Biochemist: Which surface of the sulfur carrier protein ThiS, from Gemmatimonadota, does this antibody Fv cover? Here are the sequences.

Target: MSGDKAQDPGTGVEERGDGTGDGDGNEVLLRVNGQDRRIPAGTTVAGLLASLELVPGMVVVERNREIVDRSRYVEVELEPGDVLELVHFVGGG

Starting Fv: VH: DVQLQQSGAELVRPGASVKLSCKASGYTSAILIMHWVKQTPVHGLEWIGAILVALDLTAYSQKFKGKATKTADKSSSTAYMELRSLTSEDSAVYYCTIGYQVTNYLNYWGQGTLVTVSS VL: DIVMTQSPKSMSMSVGERVTLSCKASENIGNKLSWYQQKPEQSPKLLIYGASNRYTGVPDRFTGSGSATDFTLTLSSVQAEDLADYYCGQGDQSLATFGAGTKLELK

Co-folded model of the target and the binder:
Amino acid sequence: MSGDKAQDPGTGVEERGDGTGDGDGNEVLLRVNGQDRRIPAGTTVAGLLASLELVPGMVVVERNREIVDRSRYVEVELEPGDVLELVHFVGGG
Amino acid sequence: DVQLQQSGAELVRPGASVKLSCKASGYTSAILIMHWVKQTPVHGLEWIGAILVALDLTAYSQKFKGKATKTADKSSSTAYMELRSLTSEDSAVYYCTIGYQVTNYLNYWGQGTLVTVSS
Amino acid sequence: DIVMTQSPKSMSMSVGERVTLSCKASENIGNKLSWYQQKPEQSPKLLIYGASNRYTGVPDRFTGSGSATDFTLTLSSVQAEDLADYYCGQGDQSLATFGAGTKLELK
């Protein structure tokens, strides 16, 4: 469950990913479905979904225990420490 | 701790409808997806469908479209399922169940509601 | 729709015997397979998720294995309290499918 192969993208010299990465601290650290993830600062919910190759219409996003309306995915910017749960749900409604 | 409380047993006549309920308590996520499952000796467990309570979004097994209608009251974390045009084939135990994680397993189950359609 | 086929339909066992139950998916489902136990007069309970991970409180004698289309649940030494129906299931939060179940009876 806590499948944390922290990461081995050939970054043996990278010290830690505590909100920084190859991009010099212009990244934010999130918790996504129980796993740590770094993304560029300013990334929106829609941007996160695209980076994960997820289709927005097929995913419901909970951010910090509140559902993000799908119409707001393109405008809500993720912040350091955000906790997200992404759930695949394709309702017939 | 999460608990699912289902409504009591139903004895109904053919052609009637019945509305079953399932109330979740102790669940802290804003995403509550309530699944409904039918059980008979012949078919075992059959998935009927699910409803995402907060958004009133539904999904149905093709077999149960037209038979089952799901609704919810998010203020009370209660899901409902109405079964219409009942026949003896609808006699079964009906469960509600939820999964706590985003994965595809169901780890909390209600106690079941027996529906008996008398001829 | 993905079809889950379980075998055998039923079996009778003595305490201490090794039991292997089969579940076959009609298409590749990776490791997204769960096993459920249902004792008489009780609701189903989750035993195994992700094909091989025991859920909290599940005894070590239960082992799930397999991937893609062929999955098994093994009880290394059946106990009296294991009298139950066993179901496999697959799906996500918007679509699920179960096998027809295997009834385990004790002699």

Structural biologist: It covers a largely hydrophobic patch formed by Val60, Ile67, Val87 and Phe89, together with the acidic Glu62 and the glycine-rich tail. Target residues have no prefix, H: and L: mark the antibody's heavy and light chains, and numbering is sequential along each chain. All structures and binding effects here are computed and would need confirming by experiment.

Biochemist: Does H:Ser29→Phe + H:Ala30→Val + H:Ala54→Val cost us any binding?

Structural biologist: Yes, predicted binding drops. H:Ser29 and the H:Ala30 backbone originally hydrogen-bond to Glu62, while H:Ala54 grazes Ile67. The variant has no reliable pose, so I can only infer that bulkier hydrophobic groups suit this acidic edge poorly.

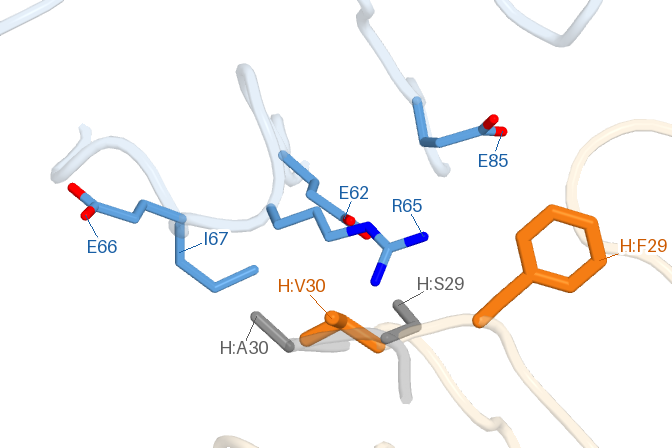
H:Ala30→Val and H:Ser29→Phe near Glu62 and Ile67, with old side chains gray, new ones orange and target residues blue. The close-ups each come from a single predicted structure, whose polar contacts are dashed; the text counts only contacts that most of the models share.

Biochemist: Would ordering H:Ile33→Tyr + H:Leu52→Phe + H:Tyr105→Ile give me a better binder?

Structural biologist: No, a far worse one is predicted, with no dependable placement. H:Ile33 and H:Leu52 both rest against Phe89, and H:Leu52 also reaches Val60, so aromatic rings may disturb a close fit. H:Tyr105 has no lasting contact to lose.

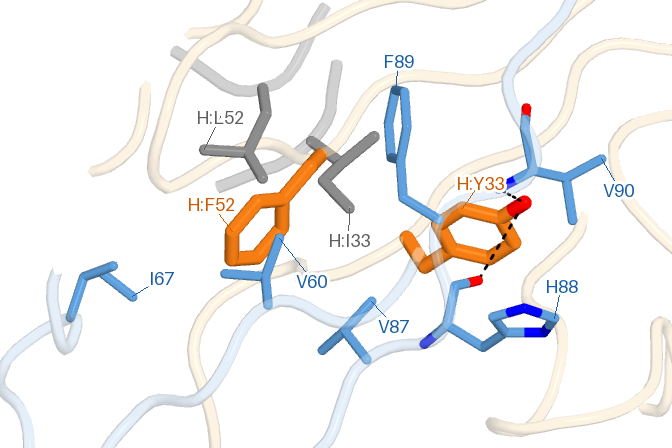
H:Leu52→Phe and H:Ile33→Tyr near Val60 and Phe89.

Biochemist: Explain what H:Ala50→Pro + H:Leu52→Phe + L:Ser94→Ala does to binding.

Structural biologist: It severely impairs modelled binding. All three original residues border Phe89, H:Ala50 only lightly. Proline also removes a backbone hydrogen-bond donor, but without a trustworthy pose I can't apportion the loss.

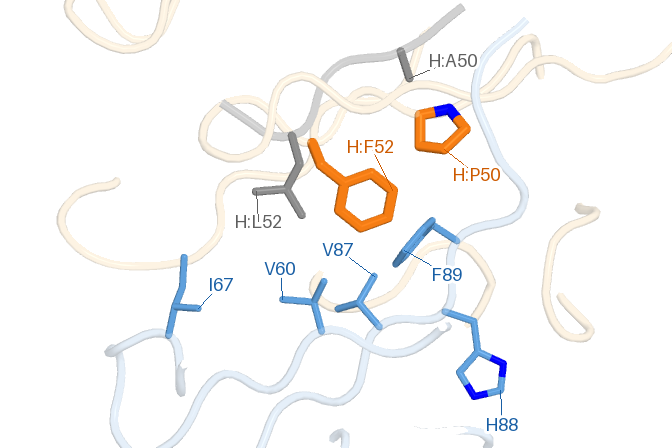
H:Leu52→Phe and H:Ala50→Pro near Val60 and Phe89.

Biochemist: Is there a cost to H:Leu52→Phe + H:Leu57→Gly + H:Thr58→Gly?

Structural biologist: Yes, a large predicted loss, and the docking becomes uncertain. H:Leu57 lies against Phe89, and H:Thr58 pairs backbone to backbone with Gly92. Adjacent glycines could loosen that stretch, on top of the change at H:Leu52.

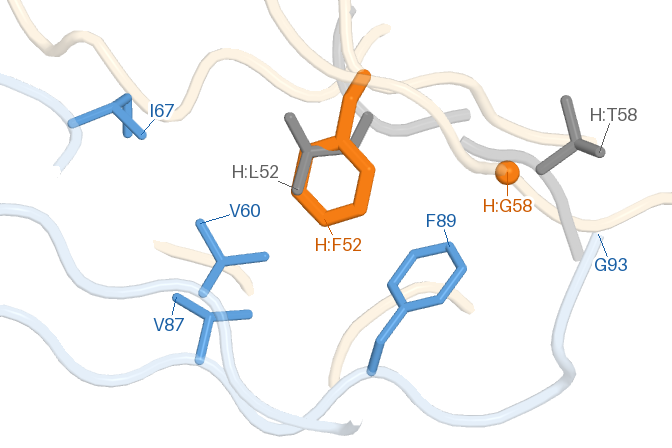
H:Leu52→Phe and H:Thr58→Gly near Val60, Phe89 and Gly93.

Biochemist: Would H:Ala30→Met + H:Ile31→His + H:Thr58→Gln be a better binder to order?

Structural biologist: No, it is computed to be much worse, with no settled pose. H:Ile31 nestles among Val60, Glu62, Ile67 and Val87, a mostly greasy site where histidine probably fits badly. The neighbouring H:Ala30 and the tail-binding H:Thr58 change too, so the cause stays open.

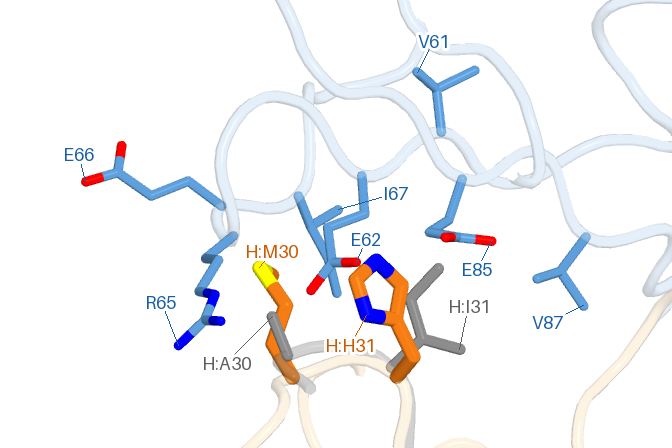
H:Ile31→His and H:Ala30→Met, overlaid on the earlier pose, near Glu62, Ile67 and Val87.

Biochemist: What does H:Leu52→Phe + L:Asp92→Tyr + L:Ser94→Gly do?

Structural biologist: It sharply weakens predicted binding and leaves the orientation unresolved. L:Asp92 only brushes His88, while L:Ser94 touches Phe89. H:Leu52→Phe keeps appearing in large losses, which makes it suspect, though it never appears alone.

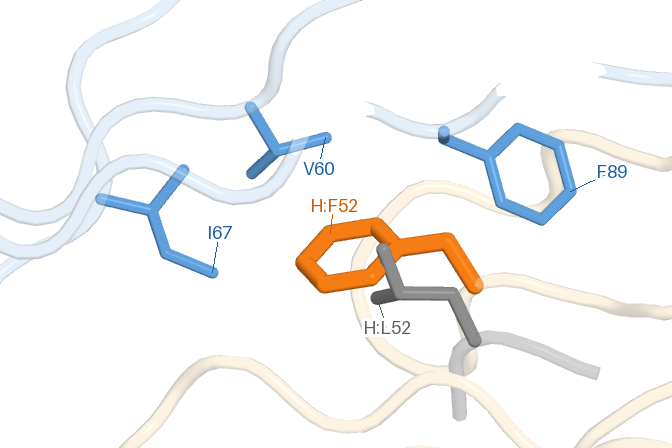
H:Leu52→Phe near Val60, Ile67 and Phe89.

Biochemist: Do we lose binding with H:Ala30→Gly + H:Ala54→Pro + L:Ser94→Thr?

Structural biologist: Yes, heavily in the prediction, which finds no convincing complex. Glycine removes the H:Ala30 methyl beside Glu62 and Ile67, proline constrains the loop near Ile67, and threonine adds a branch beside Phe89. Any of these could matter, so the starting design remains the current lead.

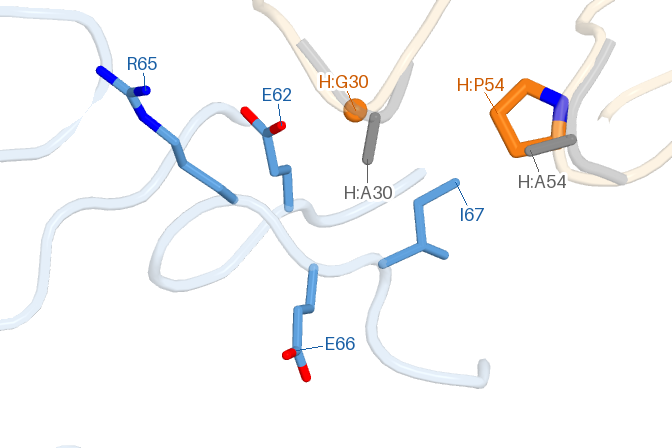
H:Ala30→Gly and H:Ala54→Pro, overlaid on the earlier pose, near Glu62 and Ile67.

Biochemist: Would ordering H:Ile33→Val + H:Leu52→Pro + H:Tyr105→Phe improve on it?

Structural biologist: No, expect a far worse binder, again without a credible pose. The side chains meeting Phe89 at H:33 and H:52 get smaller this time. Both enlarging and shrinking them accompany losses, suggesting that shape matters as well as hydrophobicity.

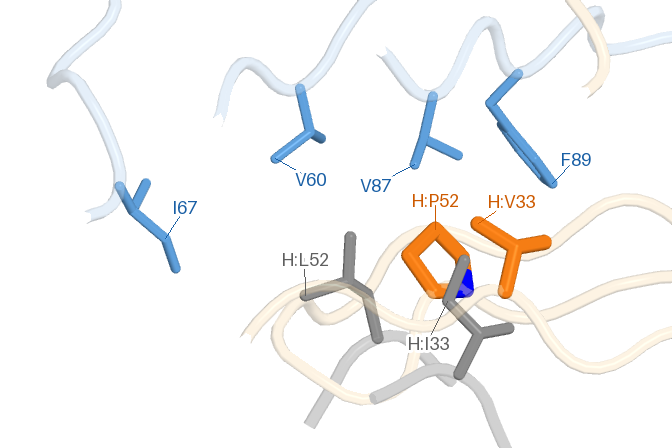
H:Leu52→Pro and H:Ile33→Val near Val60 and Phe89.

Biochemist: Explain the effect of H:Leu57→Lys + H:Val102→Ser + L:Gln93→Gly.

Structural biologist: It enhances predicted binding and becomes the current lead. The mutated residues give up contacts with Phe89, Asn33 and Val87, and the pose shifts. L:Gly93 now forms a backbone hydrogen bond with His88, L:Asp92 leans on His88, L:Ser94 bonds to the Val90 backbone, and H:Thr103 meets Val87. These gains may outweigh H:Leu55 leaving Val60 and H:Lys57 sitting near the like-charged Arg70.

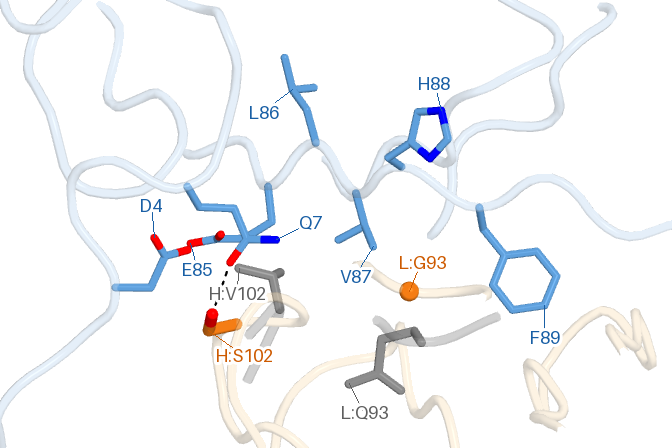
L:Gln93→Gly and H:Val102→Ser near Glu85, Val87 and His88.

Biochemist: Does adding H:Ser29→Leu + H:Ile31→Phe + H:Thr58→Lys cost anything?

Structural biologist: Yes, much of the modelled binding goes, along with any clear pose. Leucine cannot replace the H:Ser29 side chain as a hydrogen-bond partner for Glu62, and phenylalanine may not match H:Ile31's niche. H:Thr58 holds Gly92 and Gly93 through its backbone, so lysine's effect is harder to judge.

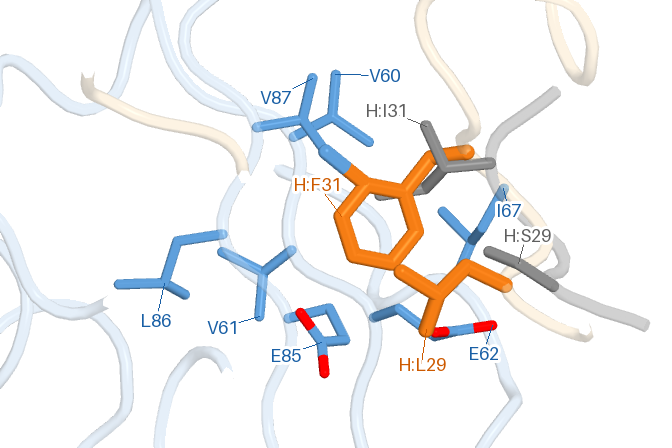
H:Ile31→Phe and H:Ser29→Leu near Val60, Glu62 and Val87.

Biochemist: Would H:Ala30→Trp + L:Tyr55→His + L:Ser94→Leu give me a better binder than the current lead?

Structural biologist: No, a much worse one by prediction, with no firm placement. H:Ala30 tucks against Glu62, Glu66 and Ile67, where tryptophan seems unlikely to fit. Leucine removes the hydroxyl from L:Ser94, which bonds to the Val90 backbone. L:Tyr55 has no consistent target contact.

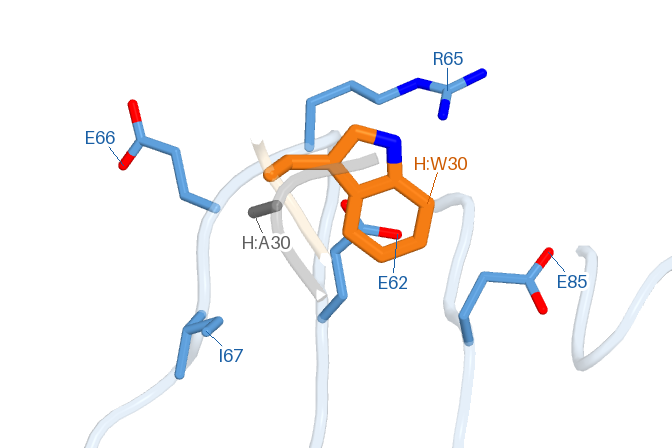
H:Ala30→Trp, overlaid on the earlier pose, near Glu62, Glu66 and Ile67.

Biochemist: How does H:Met34→Ile + H:Thr58→Leu + H:Gly99→Pro affect binding?

Structural biologist: It strengthens computed binding, so we carry it forward. H:Leu58 keeps the backbone bond to Gly92 but not the one to Gly93. As the pose shifts, H:Thr103 leaves Val87, while framework residue H:Tyr60 bonds to the Gly92 backbone and lies against Gly92 and Gly93. Glycine lacks a side chain, so the tail can be approached closely. H:34 and H:99 make no steady contact before or after, and any contribution from them is presumably indirect.

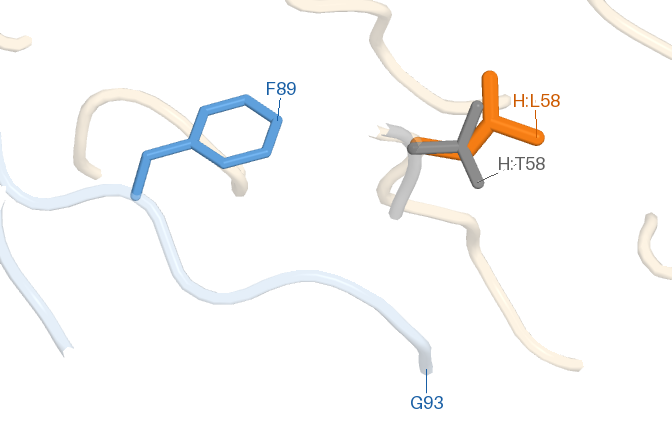
H:Thr58→Leu near Phe89 and Gly93.

Biochemist: Do we pay for H:Ile33→Ser + H:Gln101→Met + L:Asp92→Gly?

Structural biologist: Yes, predicted binding falls steeply and the pose is indeterminate. In the current lead, H:Ile33 meets Phe89, H:Gln101 meets Glu85, and L:Asp92 hydrogen-bonds to His88. The mutations plausibly mismatch each site, offering a small polar group to the ring, a nonpolar one to the acid, and no side chain to the histidine.

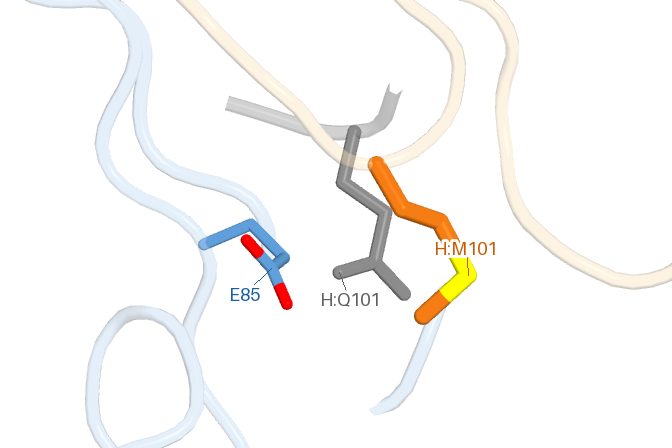
H:Gln101→Met, overlaid on the earlier pose, near Glu85.

Biochemist: Would I do better ordering H:Ile33→Val + H:Leu52→Arg + L:Ser94→Arg?

Structural biologist: No, far worse according to the prediction, which cannot place it reliably. All three original residues touch Phe89. Long, charged arginines probably make poor substitutes for leucine against Val60 and serine against Val90.

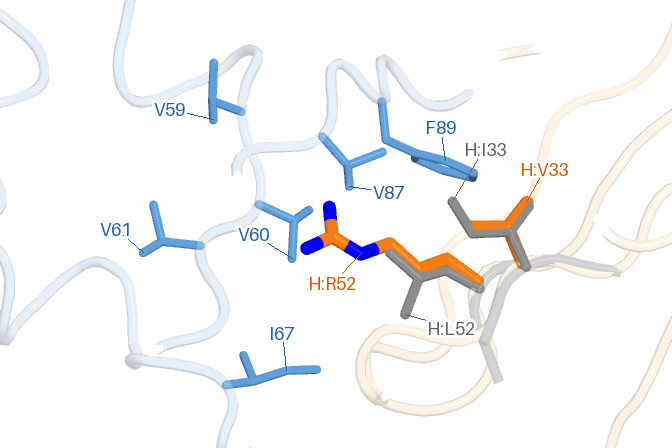
H:Leu52→Arg and H:Ile33→Val, overlaid on the earlier pose, near Val60 and Phe89.

Biochemist: Explain what H:Ala30→Lys + H:Ile31→Asn + H:Gln101→Ile does.

Structural biologist: It greatly impairs expected binding, with no well-defined complex. Lysine might seem to complement Glu62, but H:Ala30 bonds through its backbone, and the site may suit only a methyl. Asparagine also makes H:Ile31's greasy contact polar, while isoleucine removes the amide beside Glu85.

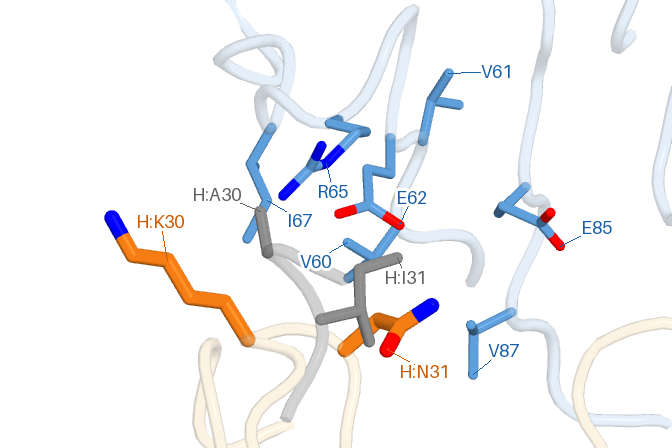
H:Ile31→Asn and H:Ala30→Lys near Val60, Glu62 and Ile67.

Biochemist: Does H:Tyr100→Leu + H:Asn107→Ala + L:Ala96→His cost us binding?

Structural biologist: No, it gains predicted binding and becomes the current lead. None of these positions steadily touches the target, before or after. Elsewhere, H:Ile31 reaches Glu85, H:Lys57 reaches Gly91 and H:Ala59 reaches Phe89. H:Ala30 loses Glu66, and hydrogen bonds from L:Asp92 and L:Gly93 to His88 drop out. That exchange doesn't clearly explain the gain, though the loops may be settling differently.

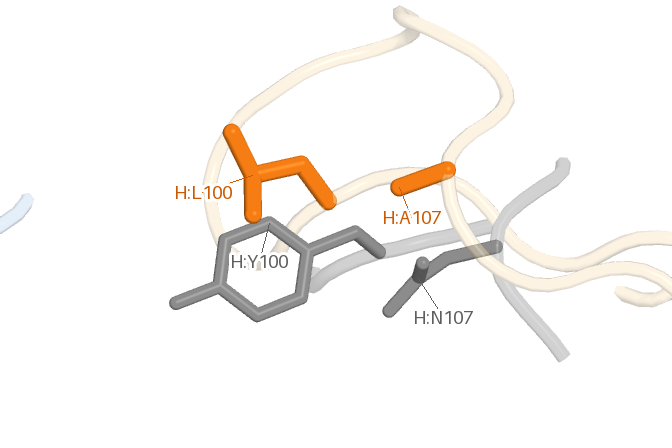
H:Tyr100→Leu and H:Asn107→Ala, with no target residue close enough to show.

Biochemist: Would ordering H:Ser29→Asn + H:Ala50→Leu + L:Ser94→Trp give me a better binder?

Structural biologist: No, a far worse one is predicted, and its docking is unclear. The serines hydrogen-bond to Glu62 and the Val90 backbone, and H:Ala50 skims Phe89. Every replacement is larger, so even polar asparagine may miss the geometry that serine provides.

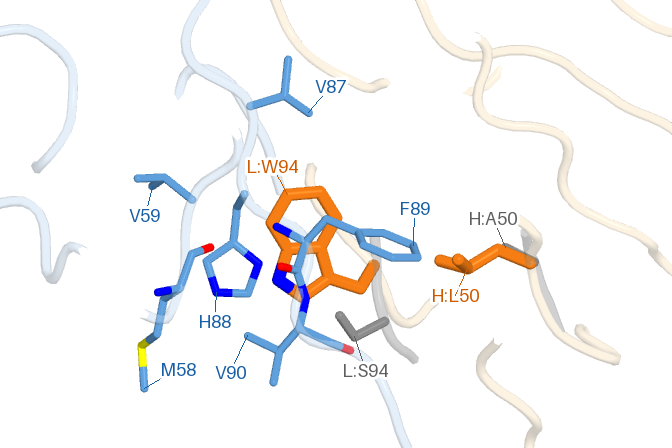
L:Ser94→Trp and H:Ala50→Leu, overlaid on the earlier pose, near Phe89 and Val90.

Biochemist: Which design comes out best overall?

Structural biologist: The one combining H:Leu57→Lys + H:Val102→Ser + L:Gln93→Gly, then H:Met34→Ile + H:Thr58→Leu + H:Gly99→Pro, then H:Tyr100→Leu + H:Asn107→Ala + L:Ala96→His. It is predicted to bind far better than the start, with a confidently modelled interface.

Final Fv: VH: DVQLQQSGAELVRPGASVKLSCKASGYTSAILIIHWVKQTPVHGLEWIGAILVALDKLAYSQKFKGKATKTADKSSSTAYMELRSLTSEDSAVYYCTIPLQSTNYLAYWGQGTLVTVSS VL: DIVMTQSPKSMSMSVGERVTLSCKASENIGNKLSWYQQKPEQSPKLLIYGASNRYTGVPDRFTGSGSATDFTLTLSSVQAEDLADYYCGQGDGSLHTFGAGTKLELK

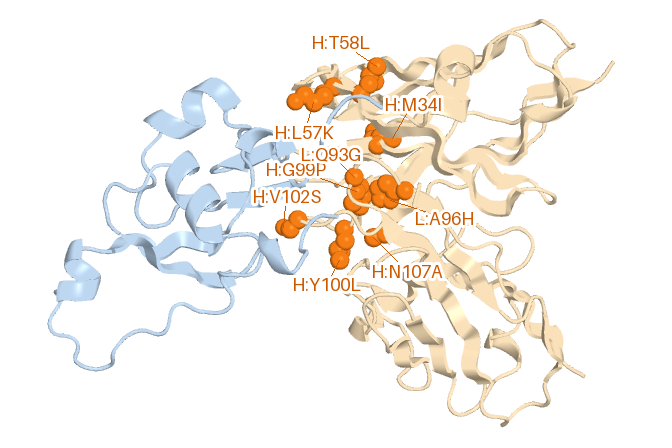
The final complex, with the target pale blue, the binder pale orange and side chains that differ from the start as orange spheres.

Biochemist: So what does this target want from a binder?

Structural biologist: The predictions favor a closely fitted aliphatic centre, with H:Ile31 against Val60 and Val87, H:Ile33 against Phe89, and H:Leu52 between Val60 and Phe89. Around it they favor small residues: H:Ser29 and H:Ala30 at Glu62, and L:Ser94 at the Val90 backbone. In the final model, polar H:Gln101 and H:Ser102 hydrogen-bond to Glu85, L:Asp92 meets His88, and the backbones of H:Leu58 and H:Tyr60 hold Gly92.

They argue against resizing that centre, making it polar or charged, or replacing those small residues. The predicted gains come from mutating the periphery and positions without direct contact. Since every step changes several residues together, these preferences are inferences, and no single mutation can take the credit or blame.